The target is an ASCH domain-containing protein from Bacillaceae.

Target sequence: MINRYERIEKMGKDGTENKPIKLKEIKQLVTRQDDVAKVIKGEKTAVRRSNQFANVGDTFELQGVTLEVTHVYRQSLKEVTDADAIKEGYKDLAAYKRAISAIHGGMDWNPKLKVWVHEFKLI

Starting minibinder sequence: MLTIEEQEQILAASYVELKKLVKTNPERAIELAKFMLEILEKNDGGLMAAQPREEVEATLAELKSQ

Predicted starting complex, target first:
């Protein structure tokens, strides 16, 4: 069993204080290698997270490439379309759903779940 | 500190294992469910964080009722 909840006791990774650190840092917006590759190629222009990581106009870097956040909004998963999936770098919604389920150990797509959408462009 | 994706990888493997343990070793399943809920508390940035939390909480409650 991993050590109990060390992040509550500290700020940041291992040596800081006291409260849970929310993962609301723009550098955590896109971190999967598959996703980073798609973003750099221009194939992925959106990412969904359970919390808000950025505001419109914020910038971030991936392997030396700079992106600017162009839209931030809330969305229920029932509202996700084929067009949304294409922005995520998938062929269609069915492919996106399969990938997300696989990432989460086979969990089903919950249409009532609300997420934060961040759209961005290469600059 | 673990990235969102590292936490998601741990949760995904744990979820697969939890499904097996519910059937084969309920006491270990309870321990794993509690572990997963601790990680889910930290990983509130993951895309589906609320859904795994809800499912694991329901599973834990059912296991404790056995």
């Amino acid at each position: 069993m991993i050590n109990r909840y060390e992040r509550i006791e500290k700020m940041g990774k291992d040596g800081t204080e006291n409260k849970p650190i929310k993962l609301k840092e723009i550098k955590q917006l896109v971190t999967r290698q598959d996703d980073v590759a798609k973003v750099i190629k221009g194939e992925k222009t959106a990412v969904r997270r359970s919390n808000q990581f950025a505001n419109v106009g914020d910038t971030f870097e991936l392997q030396g490439v700079t992106l600017e956040v162009t839209h931030v909004y809330r969305q229920s998963l029932k509202e996700v379309t084929d067009a949304d999936a294409i922005k995520e770098g998938y062929k269609d919604l069915a492919a996106y759903k399969r990938a997300i389920s696989a990432i989460h150990g086979g969990m089903d797509w919950n249409p009532k779940l609300k997420v934060w959408v961040h759209e961005f462009k290469l600059i | 500190m673990l990235t969102i994706e590292e936490q998601e990888q741990i949760l995904a493997a744990s979820y697969v294992e939890l499904k097996k343990l519910v059937k084969t070793n309920p006491e270990r399943a309870i321990e794993l469910a509690k572990f997963m809920l601790e990680i889910l508390e930290k990983n509130d940035g993951g895309l589906m964080a609320a859904q795994p939390r809800e499912e694991v909480e329901a599973t834990l409650a059912e296991l404790k009722s056995q």

All structures and binding outcomes described here are computed predictions, not measurements.

## Design 1: Glu8Met

Glu8, in the binder's first helix, hydrogen-bonds to target His104. Predicted binding strength for the Glu8Met variant is lower than for the starting design, which remains the baseline. The variant cannot be placed reliably on the target, so loss of the polar contact is only a tentative explanation.

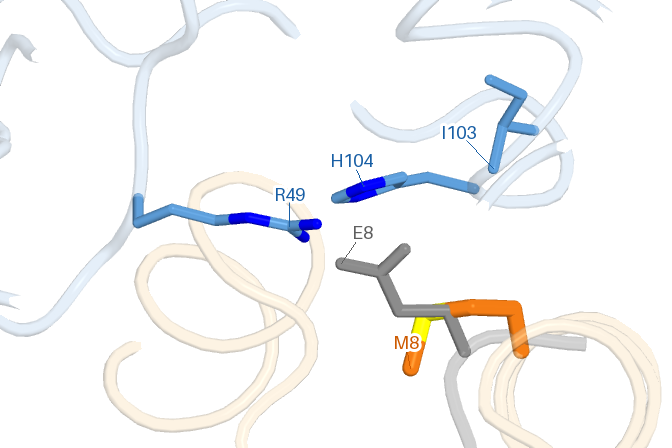
Glu8Met, with the old side chain in gray, the new one in orange, and target Arg49, Ile103 and His104 in blue. Each close-up shows one of several predicted models, with close polar atoms joined by dashes; only those that persist from model to model count as bonds in the text.

## Design 2: Pro52Met

Pro52, in the binder's third helix, rests against target Met107. For predicted binding, Pro52Met is highly beneficial, and it enters the baseline. Methionine reaches both His104 and Met107 of the target, suggesting that a longer nonpolar side chain covers this surface better. The binder also shifts, and other contact changes may contribute, including a new salt bridge from its Glu8 to target Arg49.

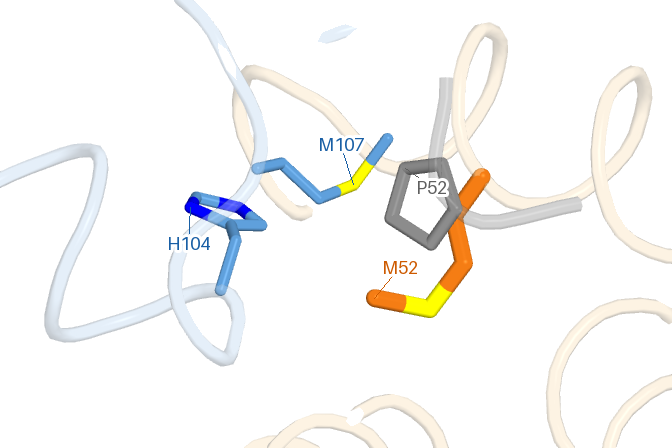
Pro52Met beside target His104 and Met107.

## Design 3: Glu5Asp

Binder Glu5, in the first helix, lies against target Arg32. Introducing Glu5Asp into the baseline leaves its modelled grip about the same, and the mutation is not kept. The shorter aspartate touches and hydrogen-bonds to target Thr31 instead, apparently an even trade.

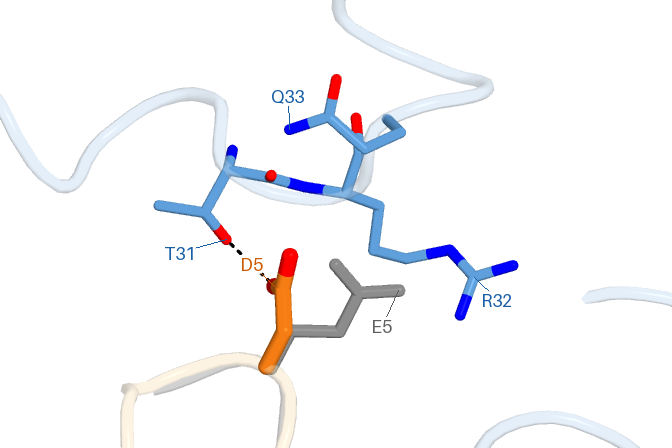
Glu5Asp with target Thr31, Arg32 and Gln33.

## Design 4: Tyr15Ile

Tyr15, in the binder's first helix, covers Gly105 and Met107 in a target loop. The computed interaction of the Tyr15Ile variant loses strength against the baseline. Isoleucine retains only the Gly105 contact, the binder shifts, and its Gly45 loses a backbone hydrogen bond to target Ser50. The branched side chain probably cannot span the loop as the ring does.

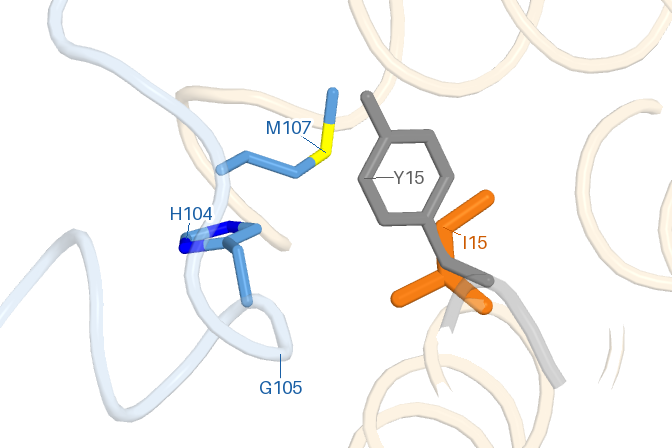
Tyr15Ile near target His104, Gly105 and Met107.

## Design 5: Asp44Ala

Asp44, in a binder loop, forms a salt bridge with target Lys24 and hydrogen bonds with target Asn51. Predicted binding strength for the Asp44Ala variant is about level with the baseline, which stays unchanged. Alanine only grazes the target, so the aspartate's polar contacts seem to bring little net gain, perhaps because water competes for them.

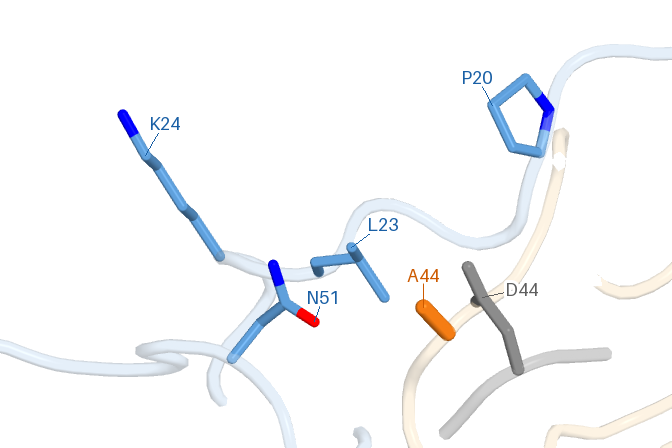
Asp44Ala with target Pro20, Leu23, Lys24 and Asn51.

## Design 6: Tyr15Lys

Tyr15Lys replaces the binder ring lying across target Gly105 and Met107 with a flexible, charged chain. For modelled binding, the mutation is detrimental. Lysine keeps only the Met107 contact, and new contacts between binder Gln51 and target Asn110 do not compensate. As with isoleucine, covering only part of the loop appears insufficient.

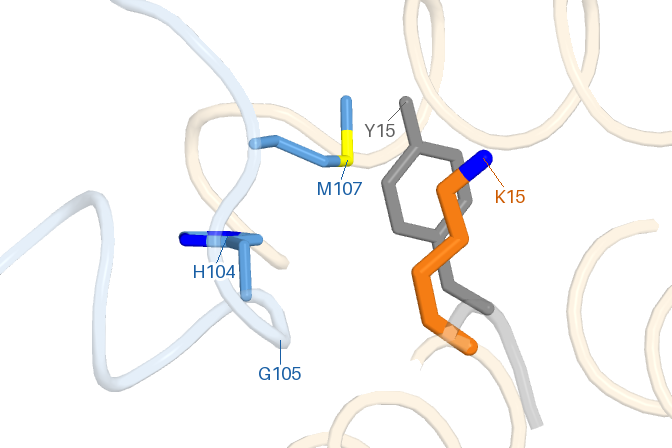
Tyr15Lys beside target His104, Gly105 and Met107.

## Design 7: Glu8Tyr

Binder Glu8 now pairs with the positive charge of target Arg49. Adding Glu8Tyr to the baseline loosens its predicted grip. Tyrosine merely brushes target Arg49 and Ile103. Both uncharged replacements at this position fare worse, which suggests that the carboxylate matters.

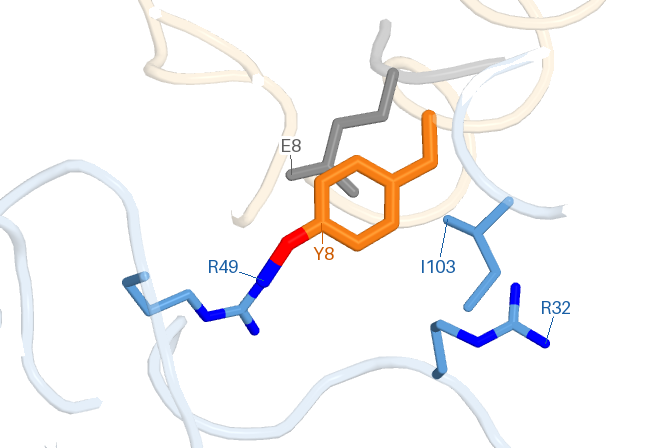
Glu8Tyr with target Arg32, Arg49 and Ile103.

## Design 8: Asp44Gly

Asp44Gly removes the binder side chain that engages target Lys24 and Asn51. The variant's computed interaction roughly keeps the strength of the baseline, and aspartate is retained. Glycine makes only faint contact with target Ser50 and Asn51, again implying that this side chain is dispensable.

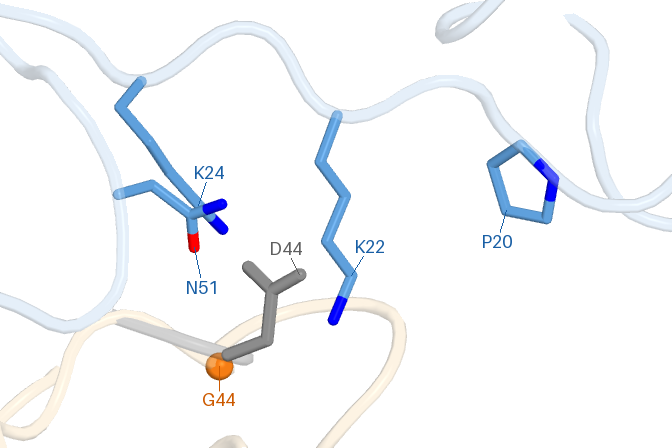
Asp44Gly near target Pro20, Lys22, Lys24 and Asn51.

## Design 9: Gly46Ala

Gly46, in the binder loop, hydrogen-bonds through its backbone to target Ser50. Predicted binding strength for the Gly46Ala variant is higher than for the baseline, and the mutation is carried forward. Alanine settles against target His104. This small packing gain, perhaps helped by a stiffer loop, seems to outweigh the loss of loop hydrogen bonds to target Ser50 and Asn51.

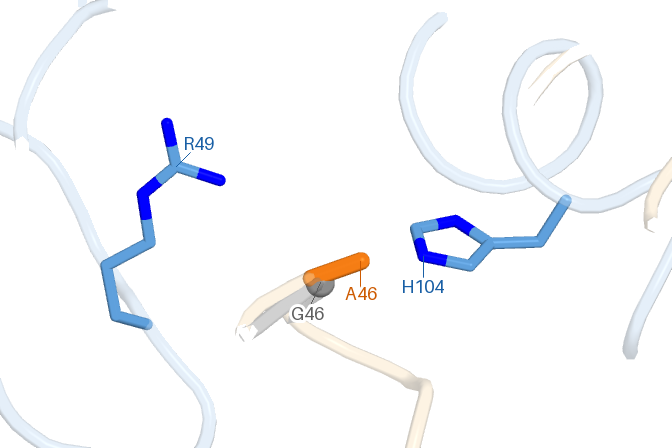
Gly46Ala with target Arg49 and His104.

## Design 10: Asp44Pro

In the new baseline, binder Asp44 retains its salt bridge to target Lys24. Asp44Pro is predicted to be detrimental to binding. The bridge gives way to a backbone hydrogen bond with target Ser50. Since alanine and glycine are tolerated in the earlier baseline, proline's restricted backbone is a likelier cause than the missing charge.

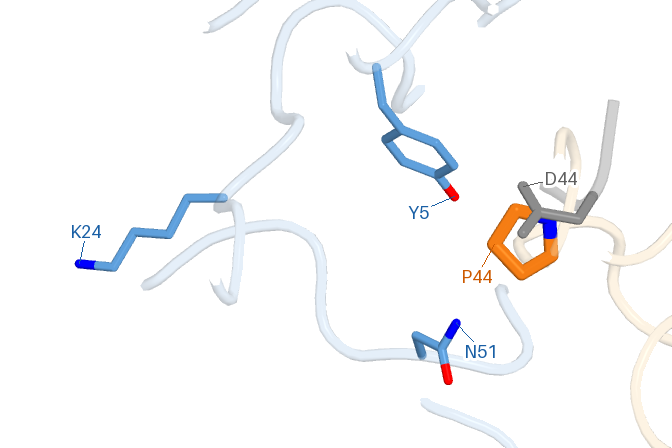
Asp44Pro with target Tyr5, Lys24 and Asn51.

## Design 11: Ala12Ile

Ala12, in the binder's first helix, sits against target His104. Building Ala12Ile into the baseline greatly loosens its modelled grip. Isoleucine touches target Ile103 as well as His104, but binder Met52 loses target His104 and binder Glu55 loses target Met107. The added bulk probably holds this part of the target away from the third helix.

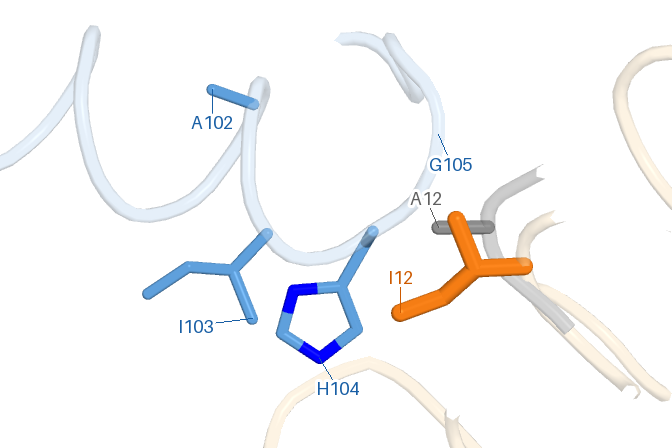
Ala12Ile beside target Ala102, Ile103, His104 and Gly105.

## Design 12: Ala46Asn

Ala46Asn puts a larger, polar group where the binder's alanine meets target His104. The predicted interaction loses much of its strength against the baseline. Asparagine hydrogen-bonds to target His104 and Ser50, but the binder moves, breaking the links from its Met48 backbone to His104 and from its Asp44 to target Lys24. The site seems too tight for an amide.

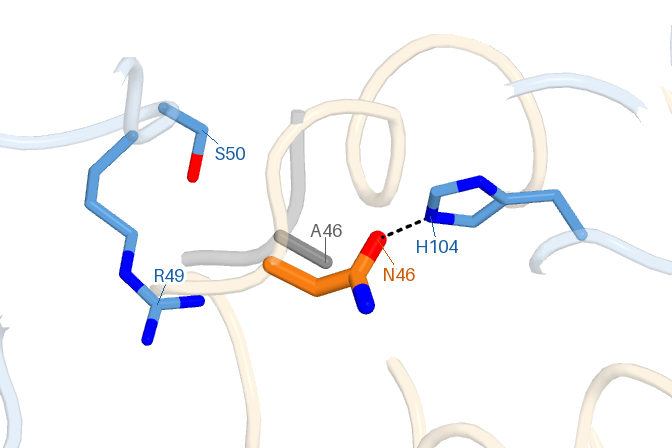
Ala46Asn with target Arg49, Ser50 and His104, the old binder overlaid on the new pose.

## Design 13: Met48His

Binder loop residue Met48 nestles among target Ile100, His104, Met107 and Trp109. Computed binding strength for the Met48His variant is far lower than for the baseline. Histidine hydrogen-bonds to His104 and still touches Met107, but misses Ile100 and Trp109, while binder Leu47 loses target Leu77 and Val115. A rigid polar ring likely fits this largely hydrophobic pocket less well than flexible methionine.

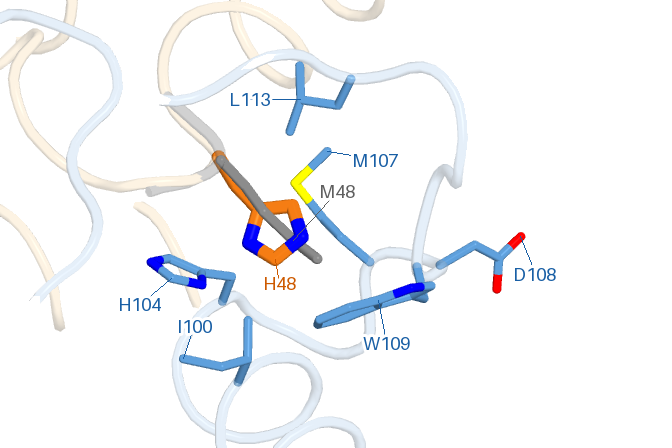
Met48His among target Ile100, His104, Met107, Asp108, Trp109 and Leu113.

## Design 14: Ala50Leu

Ala50, in the binder's third helix, hardly reaches target Ser50. For binding, Ala50Leu is expected to be detrimental. Leucine makes fuller contact with that serine, so the contacts do not explain the decline.

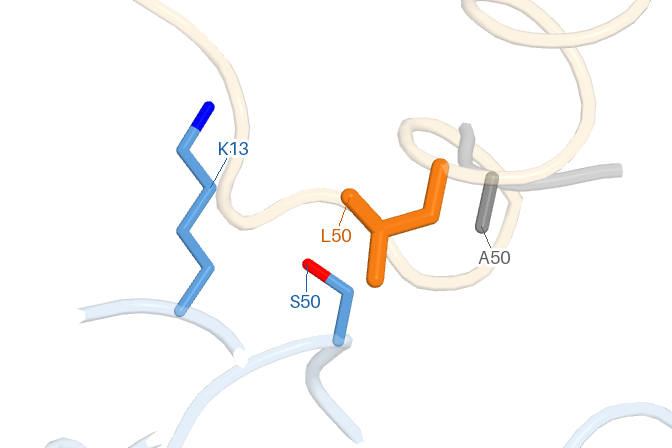
Ala50Leu near target Lys13 and Ser50.

## Design 15: Ala12Gly

Ala12Gly deletes the binder methyl group that touches target His104. Grafting it onto the baseline improves the predicted grip, and it is kept. Glycine itself scarcely meets the target, but binder Ile4 gains contact with target Phe53, and binder Glu8 with target Ile103. Together with the isoleucine result, this suggests that less bulk lets the helix seat more closely.

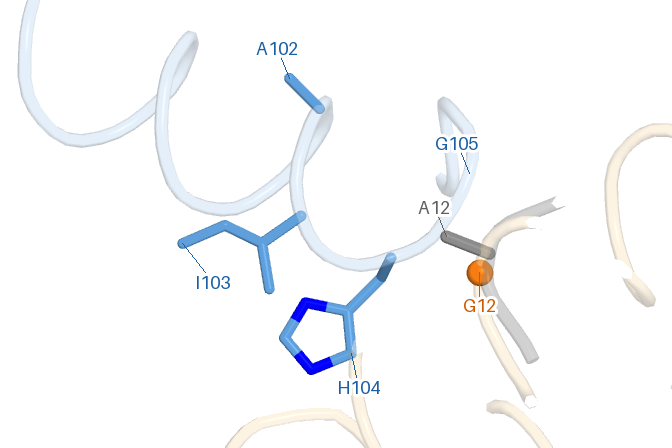
Ala12Gly beside target Ala102, Ile103, His104 and Gly105.

## Design 16: Glu5Gln

Binder Glu5 leans on target Arg32 and hydrogen-bonds through its backbone to target Thr31. The modelled interaction of the Glu5Gln variant keeps about the strength of the baseline, and the mutation is not adopted. Glutamine preserves both contacts, so the charge appears unimportant here.

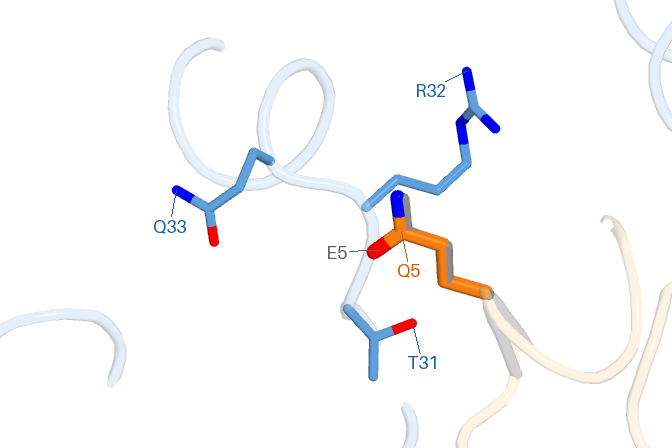
Glu5Gln with target Thr31, Arg32 and Gln33.

## What the target wants from a binder

The best design combines Pro52Met, Gly46Ala and Ala12Gly. Its interface is confidently modelled, and its predicted binding is far better than that of the starting design.

Final sequence: MLTIEEQEQILGASYVELKKLVKTNPERAIELAKFMLEILEKNDGALMAAQMREEVEATLAELKSQ

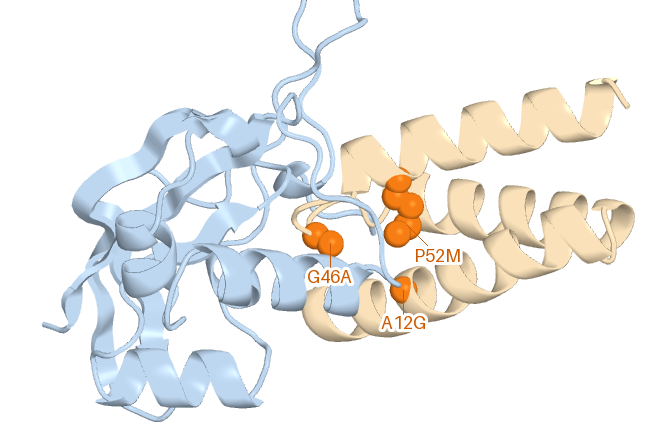
The final complex, with the target in pale blue, the binder in pale orange and the mutated side chains as orange spheres.

The predictions favor a binder that covers the target surface from Ile100 to Trp109 with nonpolar groups: flexible methionines at binder positions 48 and 52, and a broad tyrosine ring at 15. Binder Leu47, though never mutated, extends this packing to target Leu77 and Val115. Glutamate is preferred at binder position 8, where it pairs with target Arg32 and Arg49.

Near target His104, the predictions favor small binder residues, glycine at 12 and alanine at 46. Binder positions 5 and 44 are more forgiving. The changes to avoid are added bulk at 12, asparagine at 46, histidine at 48, proline at 44, leucine at 50, and loss of the charge at 8 or the ring at 15.